Substitutions in a minibinder against yeast YAR1

The target is ankyrin repeat-containing protein YAR1 from Saccharomyces cerevisiae.

Target sequence: MGLHSEPLDQEDQDTIILDARAGDLDSLKDIFTTLVSPELLSTCKESESDSTALHMAAANGHIETVRYILETVSRANSAEDLKAFVNEVNKTGNTALHWASLNGKLDVVKLLCDEYEADPFIRNKFGHDAIFEAENSGKEEVETYFLKKYDVEPEDDEEDTQTEGKNSVQITKGTEIEQVTKEATEALREETEKLNINKD

Starting binder: KRLIRRILRIILEYKRQNPGDFTKEQKAAYRALLALLDDDDDDDEETDRIALAIYAIFRRLVARARARR

Predicted starting complex, target first:
């Protein structure tokens, strides 16, 4: 008995998208084990937004549904195709990571980034990456996760260790402390506006 | 702690825009801010002042690196 492998019509795609949105893992498993070839899961798009099943499950925090979708796509596709699916943008340029971050779904954010290498720096059509979405929507746990995970430390080598002045970072004494802090505050305000970061 | 996260975000964006210019001293400033963020101590004016001082030092390190080119 062969699974359906021809391109799905929109009604069937919409059914799969609704199951992902609802986190109906049992329905998705039934569909992709008894009715539809697993290669077609990644092709399903919500008609108005071009959002994938991954977008919908991730936005709603359905961690086990997200895991099932990713595992199913991984088994049915090459590693290159999986990477493209994980980072796929919808009509507004948002990835699944954008929506999970906007909605504060930390477990989904961790799964996408730690296990599937989702790219948090992709900018949607408003110029916002997933980190911005967490910041702007007040999702502090997700924001902190990103800042810790993407601690971009250059790999040490023997040349970069300055044997003298290794801790040359010092606060200037006397009256300069207040002026330096004031200058840093102004620079911070300017950079914050440039990045469009929330300023409550 | 919002101030600390804003500074970290700005430094992270600098690194992304300048991938060849992120020195060990600049990384140390980022790590110091992460440590300050993880502190369970109450956020107060002293914590904010320390964060801003670290940011000021970071900006001086950027200027020094560019002057040496």
């Amino acid at each position: 008995m062969g699974l359906h492998s021809e391109p799905l019509d929109q009604e069937d795609q919409d059914t799969i998208i609704l199951d992902a949105r609802a986190g109906d893992l049992d329905s998705l498993k039934d569909i992709f084990t008894t009715l539809v070839s697993p290669e077609l899961l990644s092709t399903c798009k919500e008609s108005e937004s071009d959002s994938t099943a991954l977008h919908m499950a991730a936005a709603n925090g359905h961690i086990e549904t997200v895991r099932y979708i990713l595992e199913t796509v991984s088994r049915a596709n090459s590693a290159e195709d999986l990477k493209a699916f994980v980072n796929e943008v919808n009509k507004t340029g948002n990835t699944a990571l954008h929506w999970a971050s906007l909605n504060g779904k930390l477990d989904v954010v961790k799964l996408l980034c730690d296990e599937y290498e989702a790219d948090p720096f992709i900018r949607n059509k408003f110029g916002h990456d997933a980190i911005f979405e967490a910041e702007n929507s007040g999702k502090e746990e997700v924001e902190t996760y990103f800042l810790k995970k993407y601690d971009v430390e250059p790999e040490d080598d023997e040349e970069d260790t300055q044997t003298e002045g290794k801790n040359s970072v010092q606060i200037t004494k006397g009256t300069e402390i207040e002026q330096v802090t004031k200058e840093a505050t102004e620079a911070l305000r300017e950079e914050t506006e440039k990045l469009n970061i929330n300023k409550d | 702690k919002r101030l600390i996260r804003r500074i970290l975000r700005i430094i992270l964006e600098y690194k992304r825009q300048n991938p060849g210019d992120f020195t060990k001293e600049q990384k140390a400033a980022y790590r110091a801010l992460l440590a300050l963020l993880d502190d369970d101590d109450d956020d107060d004016e002293e914590t904010d002042r320390i964060a801003l001082a670290i940011y000021a030092i970071f900006r001086r390190l950027v200027a020094r690196a560019r002057a040496r080119r």

Every structure and binding outcome here is a computer prediction, not a measurement.

Which direction does predicted binding move with L3I, I7V and R60L? Nowhere; it stays about flat, so we keep the starting design. In the binder's first helix, Val7 still meets target Leu188, while Ile3 only grazes it. Binder position 60 had little contact to lose. These modest hydrophobic swaps seem tolerated.

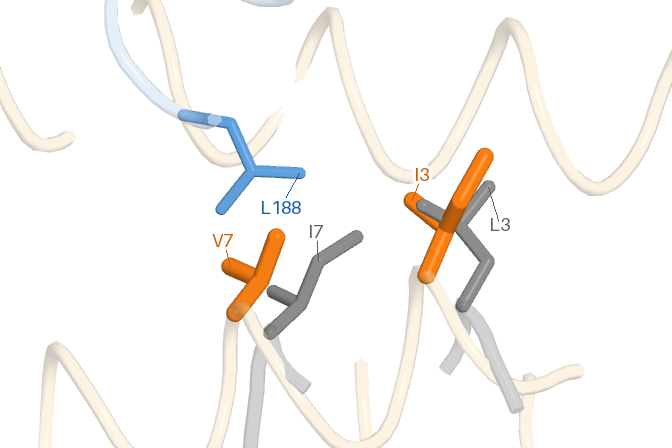
L3I and I7V beside target Leu188, with old side chains gray, new ones orange and target residues blue. Throughout, dashed lines are the polar contacts of just the one model drawn; the discussion ignores those that don't recur across predictions.

Does the L8V, F22W, R31H mutant show enhanced predicted affinity over the running best? No, diminished. Binder Leu8 and Phe22 originally rest against target Leu147 and Val152, respectively, and binder Arg31 forms salt bridges with target Asp151 and Glu153. A mostly neutral histidine would probably weaken that pairing, but the mutant cannot be placed reliably, so its contacts cannot tell us.

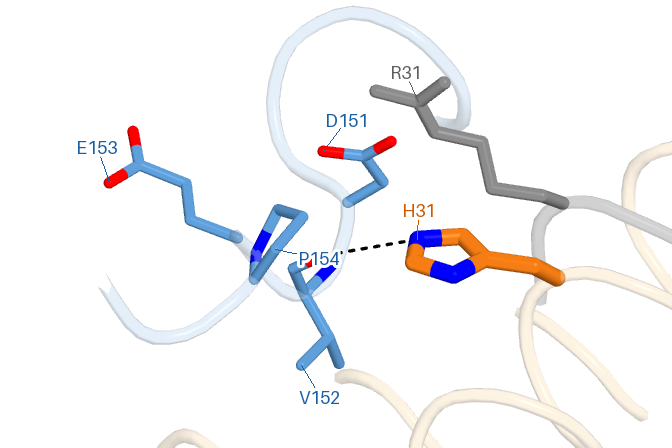
R31H near target Asp151, Val152, Glu153 and Pro154.

Will L12M, E13D and K27R let the binder engage the target more strongly? Yes, far more strongly in the prediction, and this becomes the running best. In the first helix, Met12 keeps leucine's contacts with target Phe121 and Tyr150 and adds Leu147, perhaps because its flexible chain fits this hydrophobic patch. Binder Asp13 loses a salt bridge to target Arg123, and binder Arg27 trades target Glu153 and Pro154 for Val152. No one substitution can claim the gain.

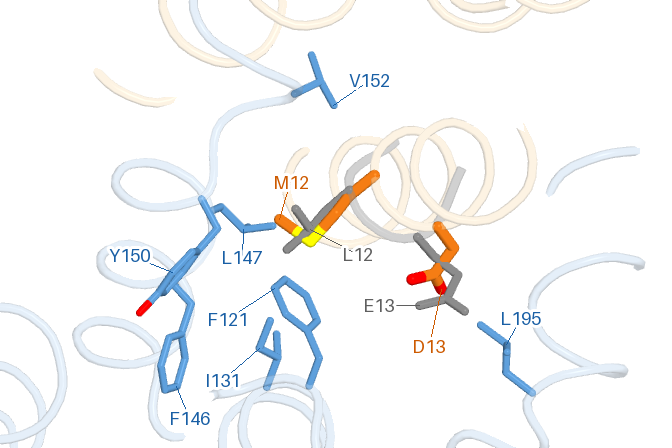
L12M and E13D among target Phe121, Leu147, Tyr150 and Leu195.

What do Y30R, R49Y and R59Y do to predicted affinity? They lower it sharply. In the second helix, binder Tyr30 hydrogen-bonds to the backbone of target Leu147. Arginine gives that up for salt bridges with target Asp151 and Glu153, and the binder shifts. Its Tyr49 gains target Thr181, while its Tyr59 loses target Ala187. New charge pairs evidently guarantee nothing.

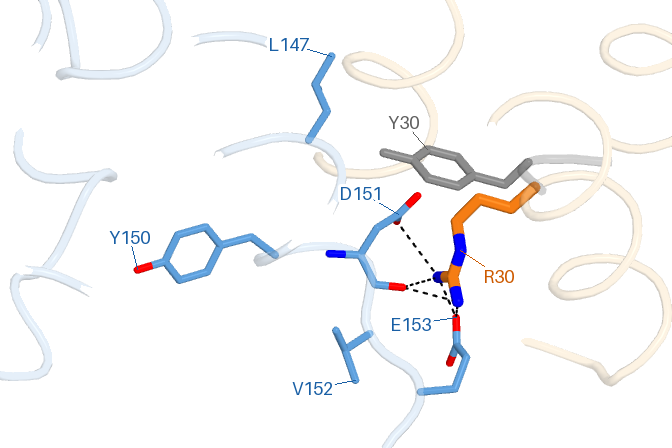
Y30R beside target Leu147, Asp151 and Glu153.

Is the A35E, I57E mutant worth synthesizing for tighter binding? Likely so, though the predicted gain is slight, and we carry both forward. Binder position 35 has no lasting contact either way. In the third helix, Glu57 gives up isoleucine's contact with target Ile171 and only brushes Val169 and Gln170. The contacts do not explain the gain.

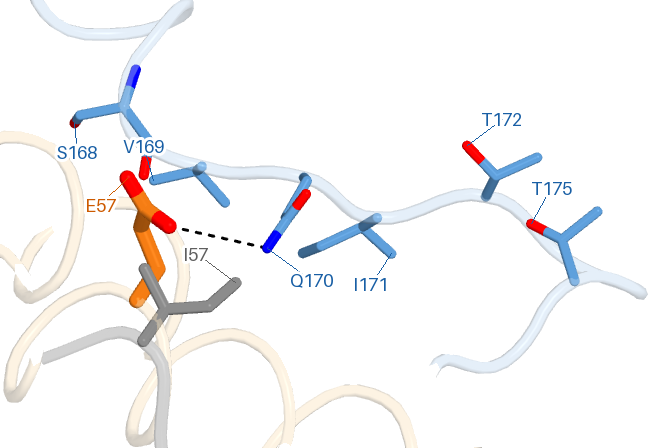
I57E near target Val169, Gln170 and Ile171.

Are D42G and D44E likely to hurt the interaction? No, they are predicted to help a little, and both stay. Binder position 42 lies in a loop and 44 in the third helix, and neither holds the target before or after. Any benefit is presumably indirect, perhaps through glycine easing the turn.

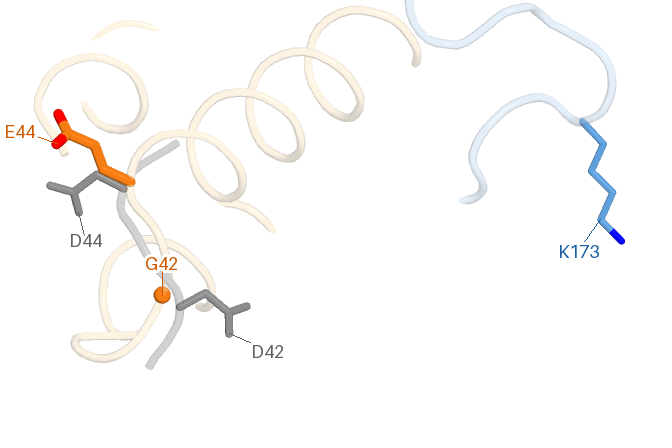
D42G and D44E, shown with target Lys173.

Which way does computed binding move with K15Q, D41E and R68S? Slightly upward, giving a new running best. In the first helix, Gln15 lies against target Val152 as lysine did, while the other two positions remain off the interface. Binder Arg6 loses a hydrogen bond to target Thr192, so the contacts offer no clear reason.

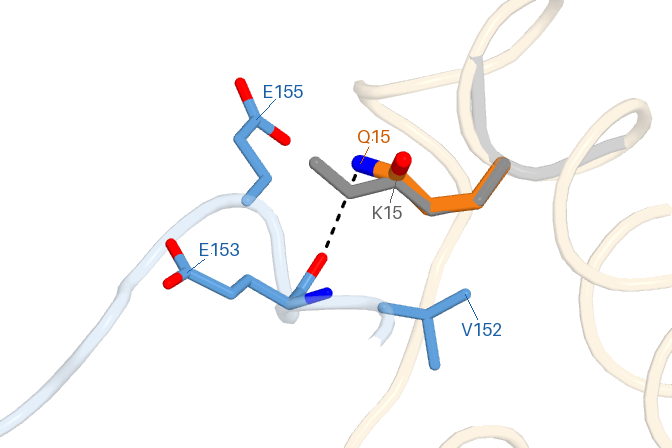
K15Q beside target Val152, Glu153 and Glu155.

Does the N18H, R27K, A29L mutant improve on the running best? No, its predicted affinity is diminished. By now binder Arg27 pairs with target Asp151 and hydrogen-bonds to the backbone of Val152. Lysine loses both and pairs with target Asp156. Binder Leu29 settles against target Val169, and binder His18 finds no partner. Arginine's broader hydrogen-bonding group may suit this target loop better.

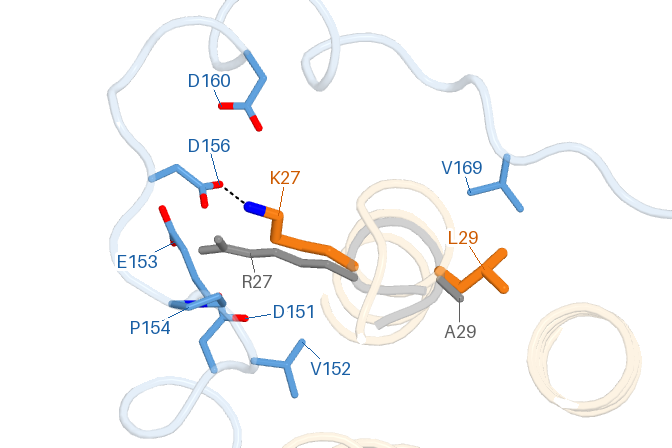
R27K and A29L with target Asp151, Val152, Asp156 and Val169.

Will L34M and L37Q make the binder hold on more strongly? No, much less strongly, as modelled. In the second helix, Met34 sits more fully against target Leu147 and Lys148 than leucine did, while binder position 37 still only skims target Thr144. Binder Arg27 and Tyr30 lose contacts with target Glu153 and Val152, respectively, so the substitutions may disturb how this helix sits.

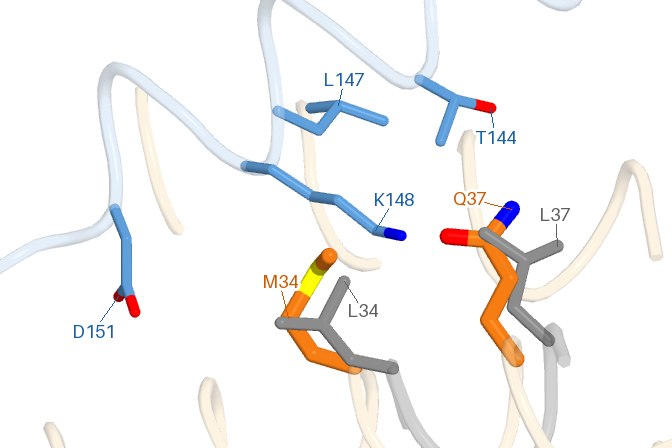
L34M and L37Q facing target Thr144, Leu147, Lys148 and Asp151.

What happens to computed affinity with R5K, L52A and R60F? It falls steeply. In the first helix, Arg5 forms salt bridges with target Glu140 and Glu143; lysine makes neither, though it hydrogen-bonds to Thr144. Binder Ala52 trades target Ala184 for Val180, and binder Phe60 hardly reaches the target. Positive charge alone may be insufficient at position 5, although its effect is not isolated.

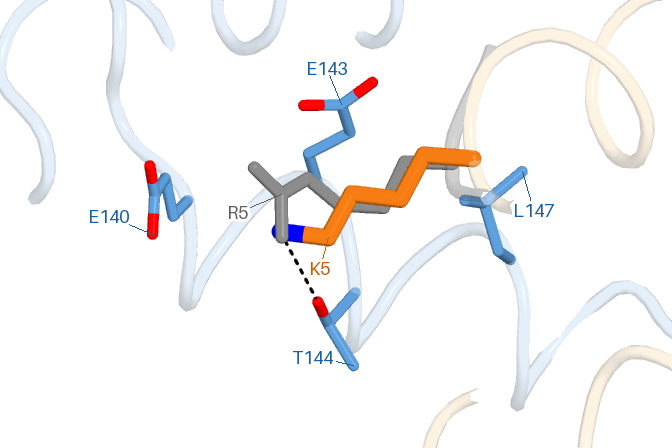
R5K among target Glu140, Glu143, Thr144 and Leu147.

If we want tighter binding, is the N18H, Q26M, A29L mutant worth making? Yes, it is predicted to bind better and becomes the running best. In the second helix, Leu29 rests on target Val169, which alanine scarcely reached, while binder His18 and Met26 make no lasting contact. Binder Arg27 gains a salt bridge to target Glu153. N18H and A29L fared worse alongside R27K, so keeping Arg27, adding Met26, or both appear to make the difference.

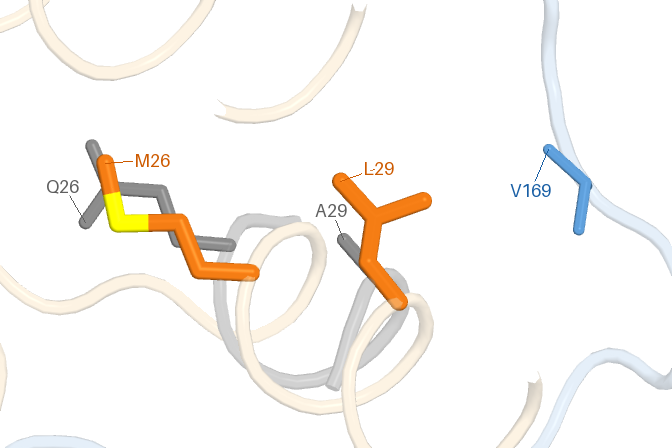
A29L and Q26M, shown with target Val169.

Should we expect R9K, I10G and F22V to hurt the interaction? Yes, badly, according to the prediction. Binder Lys9 preserves arginine's contacts with target Asp129 and Ile131, but binder Gly10 loses target Glu191. In the binder's loop, Val22 keeps target Pro154 but loses Val152 and Glu153, and the binder moves. Smaller side chains cover less surface, and glycine may also loosen the first helix.

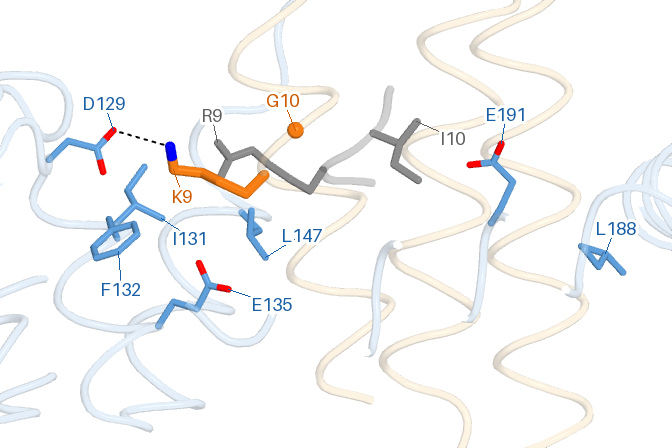
R9K and I10G near target Asp129, Ile131 and Glu191.

In which direction do I10R and A56L move predicted binding? Downward. Binder Arg10 turns a simple contact with target Glu191 into a salt bridge and adds Leu188 and Thr192. Binder Leu56 keeps target Val180 and adds Glu183. However, binder Leu3 and Ile7 lose target Leu188, and binder Arg6 loses its bridge to target Glu135. The larger side chains may displace useful neighbours.

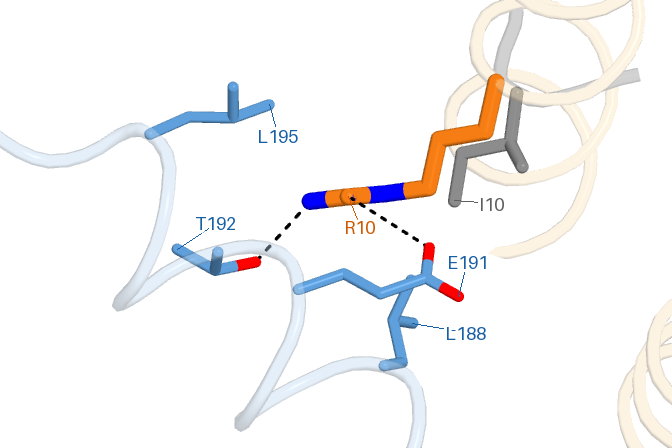
I10R beside target Leu188, Glu191 and Thr192.

Is modelled affinity enhanced in the R5I, R6F, I54F mutant? No, greatly diminished. Binder Ile5 and Phe6 retain contact with target Leu147 and Leu188, respectively, but cannot form the arginines' salt bridges to Glu140, Glu143 and Glu135. Binder Phe54 gains fuller contact with target Val169, and the binder repositions. Hydrophobic side chains seem a poor exchange beside these acidic residues.

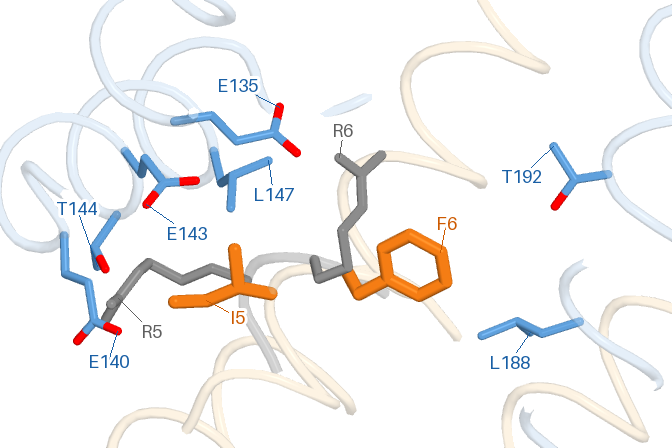
R5I and R6F with target Glu135, Glu140, Glu143, Leu147 and Leu188.

Will R5N and R9Y let the binder engage more strongly? No, far less strongly, by prediction. Binder Asn5 hydrogen-bonds to target Thr144 but lacks the bridges to Glu140 and Glu143. Binder Tyr9 keeps target Ile131 and adds Phe132, Leu195 and Ile197, but forfeits the bridge to Asp129. The extra hydrophobic contact apparently cannot repay the lost charge pairs.

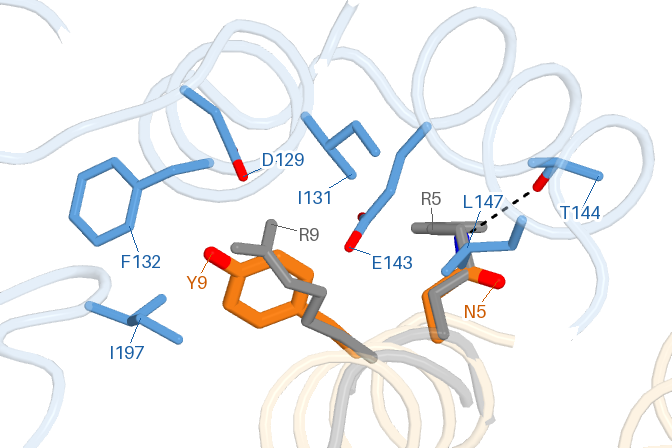
R5N and R9Y among target Asp129, Ile131, Phe132, Glu143 and Thr144.

What do G20K, R31K and Y55L do to expected affinity? They lower it. Binder Lys20 reaches from its loop to target Glu155, and binder Lys31 preserves the bridge to target Asp151. In the third helix, Tyr55 spans target Ala184, Ala187 and Leu188, whereas leucine holds none of them, and the binder shifts. Losing the broad ring is a plausible cause, though it is not tested alone.

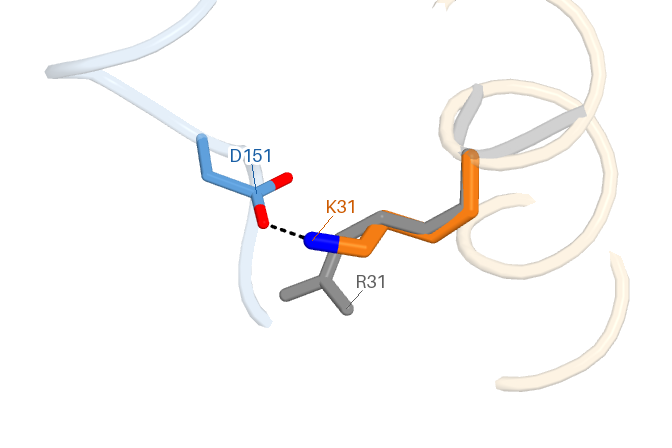
R31K beside target Asp151, with the old binder laid onto the new pose.

The overall best design carries L12M, E13D, K15Q, N18H, Q26M, K27R, A29L, A35E, D41E, D42G, D44E, I57E and R68S. It is predicted to bind far better than the start, with a confidently modelled interface.

Final binder: KRLIRRILRIIMDYQRQHPGDFTKEMRALYRALLELLDDDEGDEEETDRIALAIYAEFRRLVARARASR

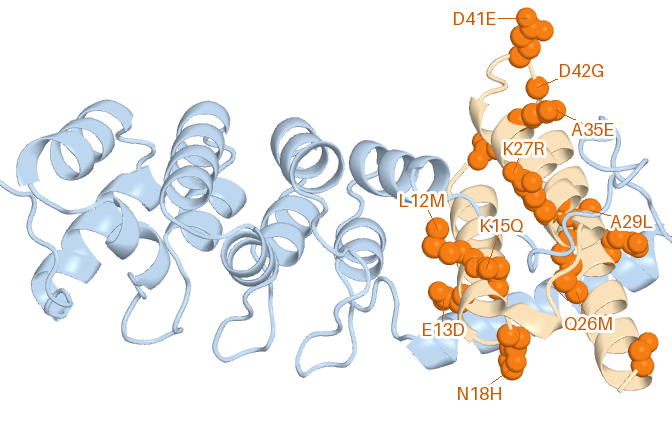
The final complex, with the target pale blue, the binder pale orange and side chains that differ from the start as orange spheres.

So what does this target want? Along the binder's first helix, the predictions favor arginine at position 5 for target Glu140 and Glu143, at 6 for Glu135 and at 9 for Asp129. Around these they favor hydrophobic side chains, with binder Leu3 and Ile7 on target Leu188, and binder Met12 against target Phe121, Leu147 and Tyr150.

The target stretch from Leu147 to Pro154 appears best served by aromatic rings at binder positions 22 and 30, arginine at 27 and a positive charge at 31. Binder Leu29 covers target Val169, and binder Tyr55 lies across the target helix bearing Leu188.

Because the substitutions come in groups, these preferences are inferences. Still, the predictions argue against replacing the first helix's bridging arginines, shrinking Phe22 or Tyr55, putting glycine or arginine at position 10, or changing Leu34 and Leu37 together. They favor keeping the established network over adding local contacts at its expense.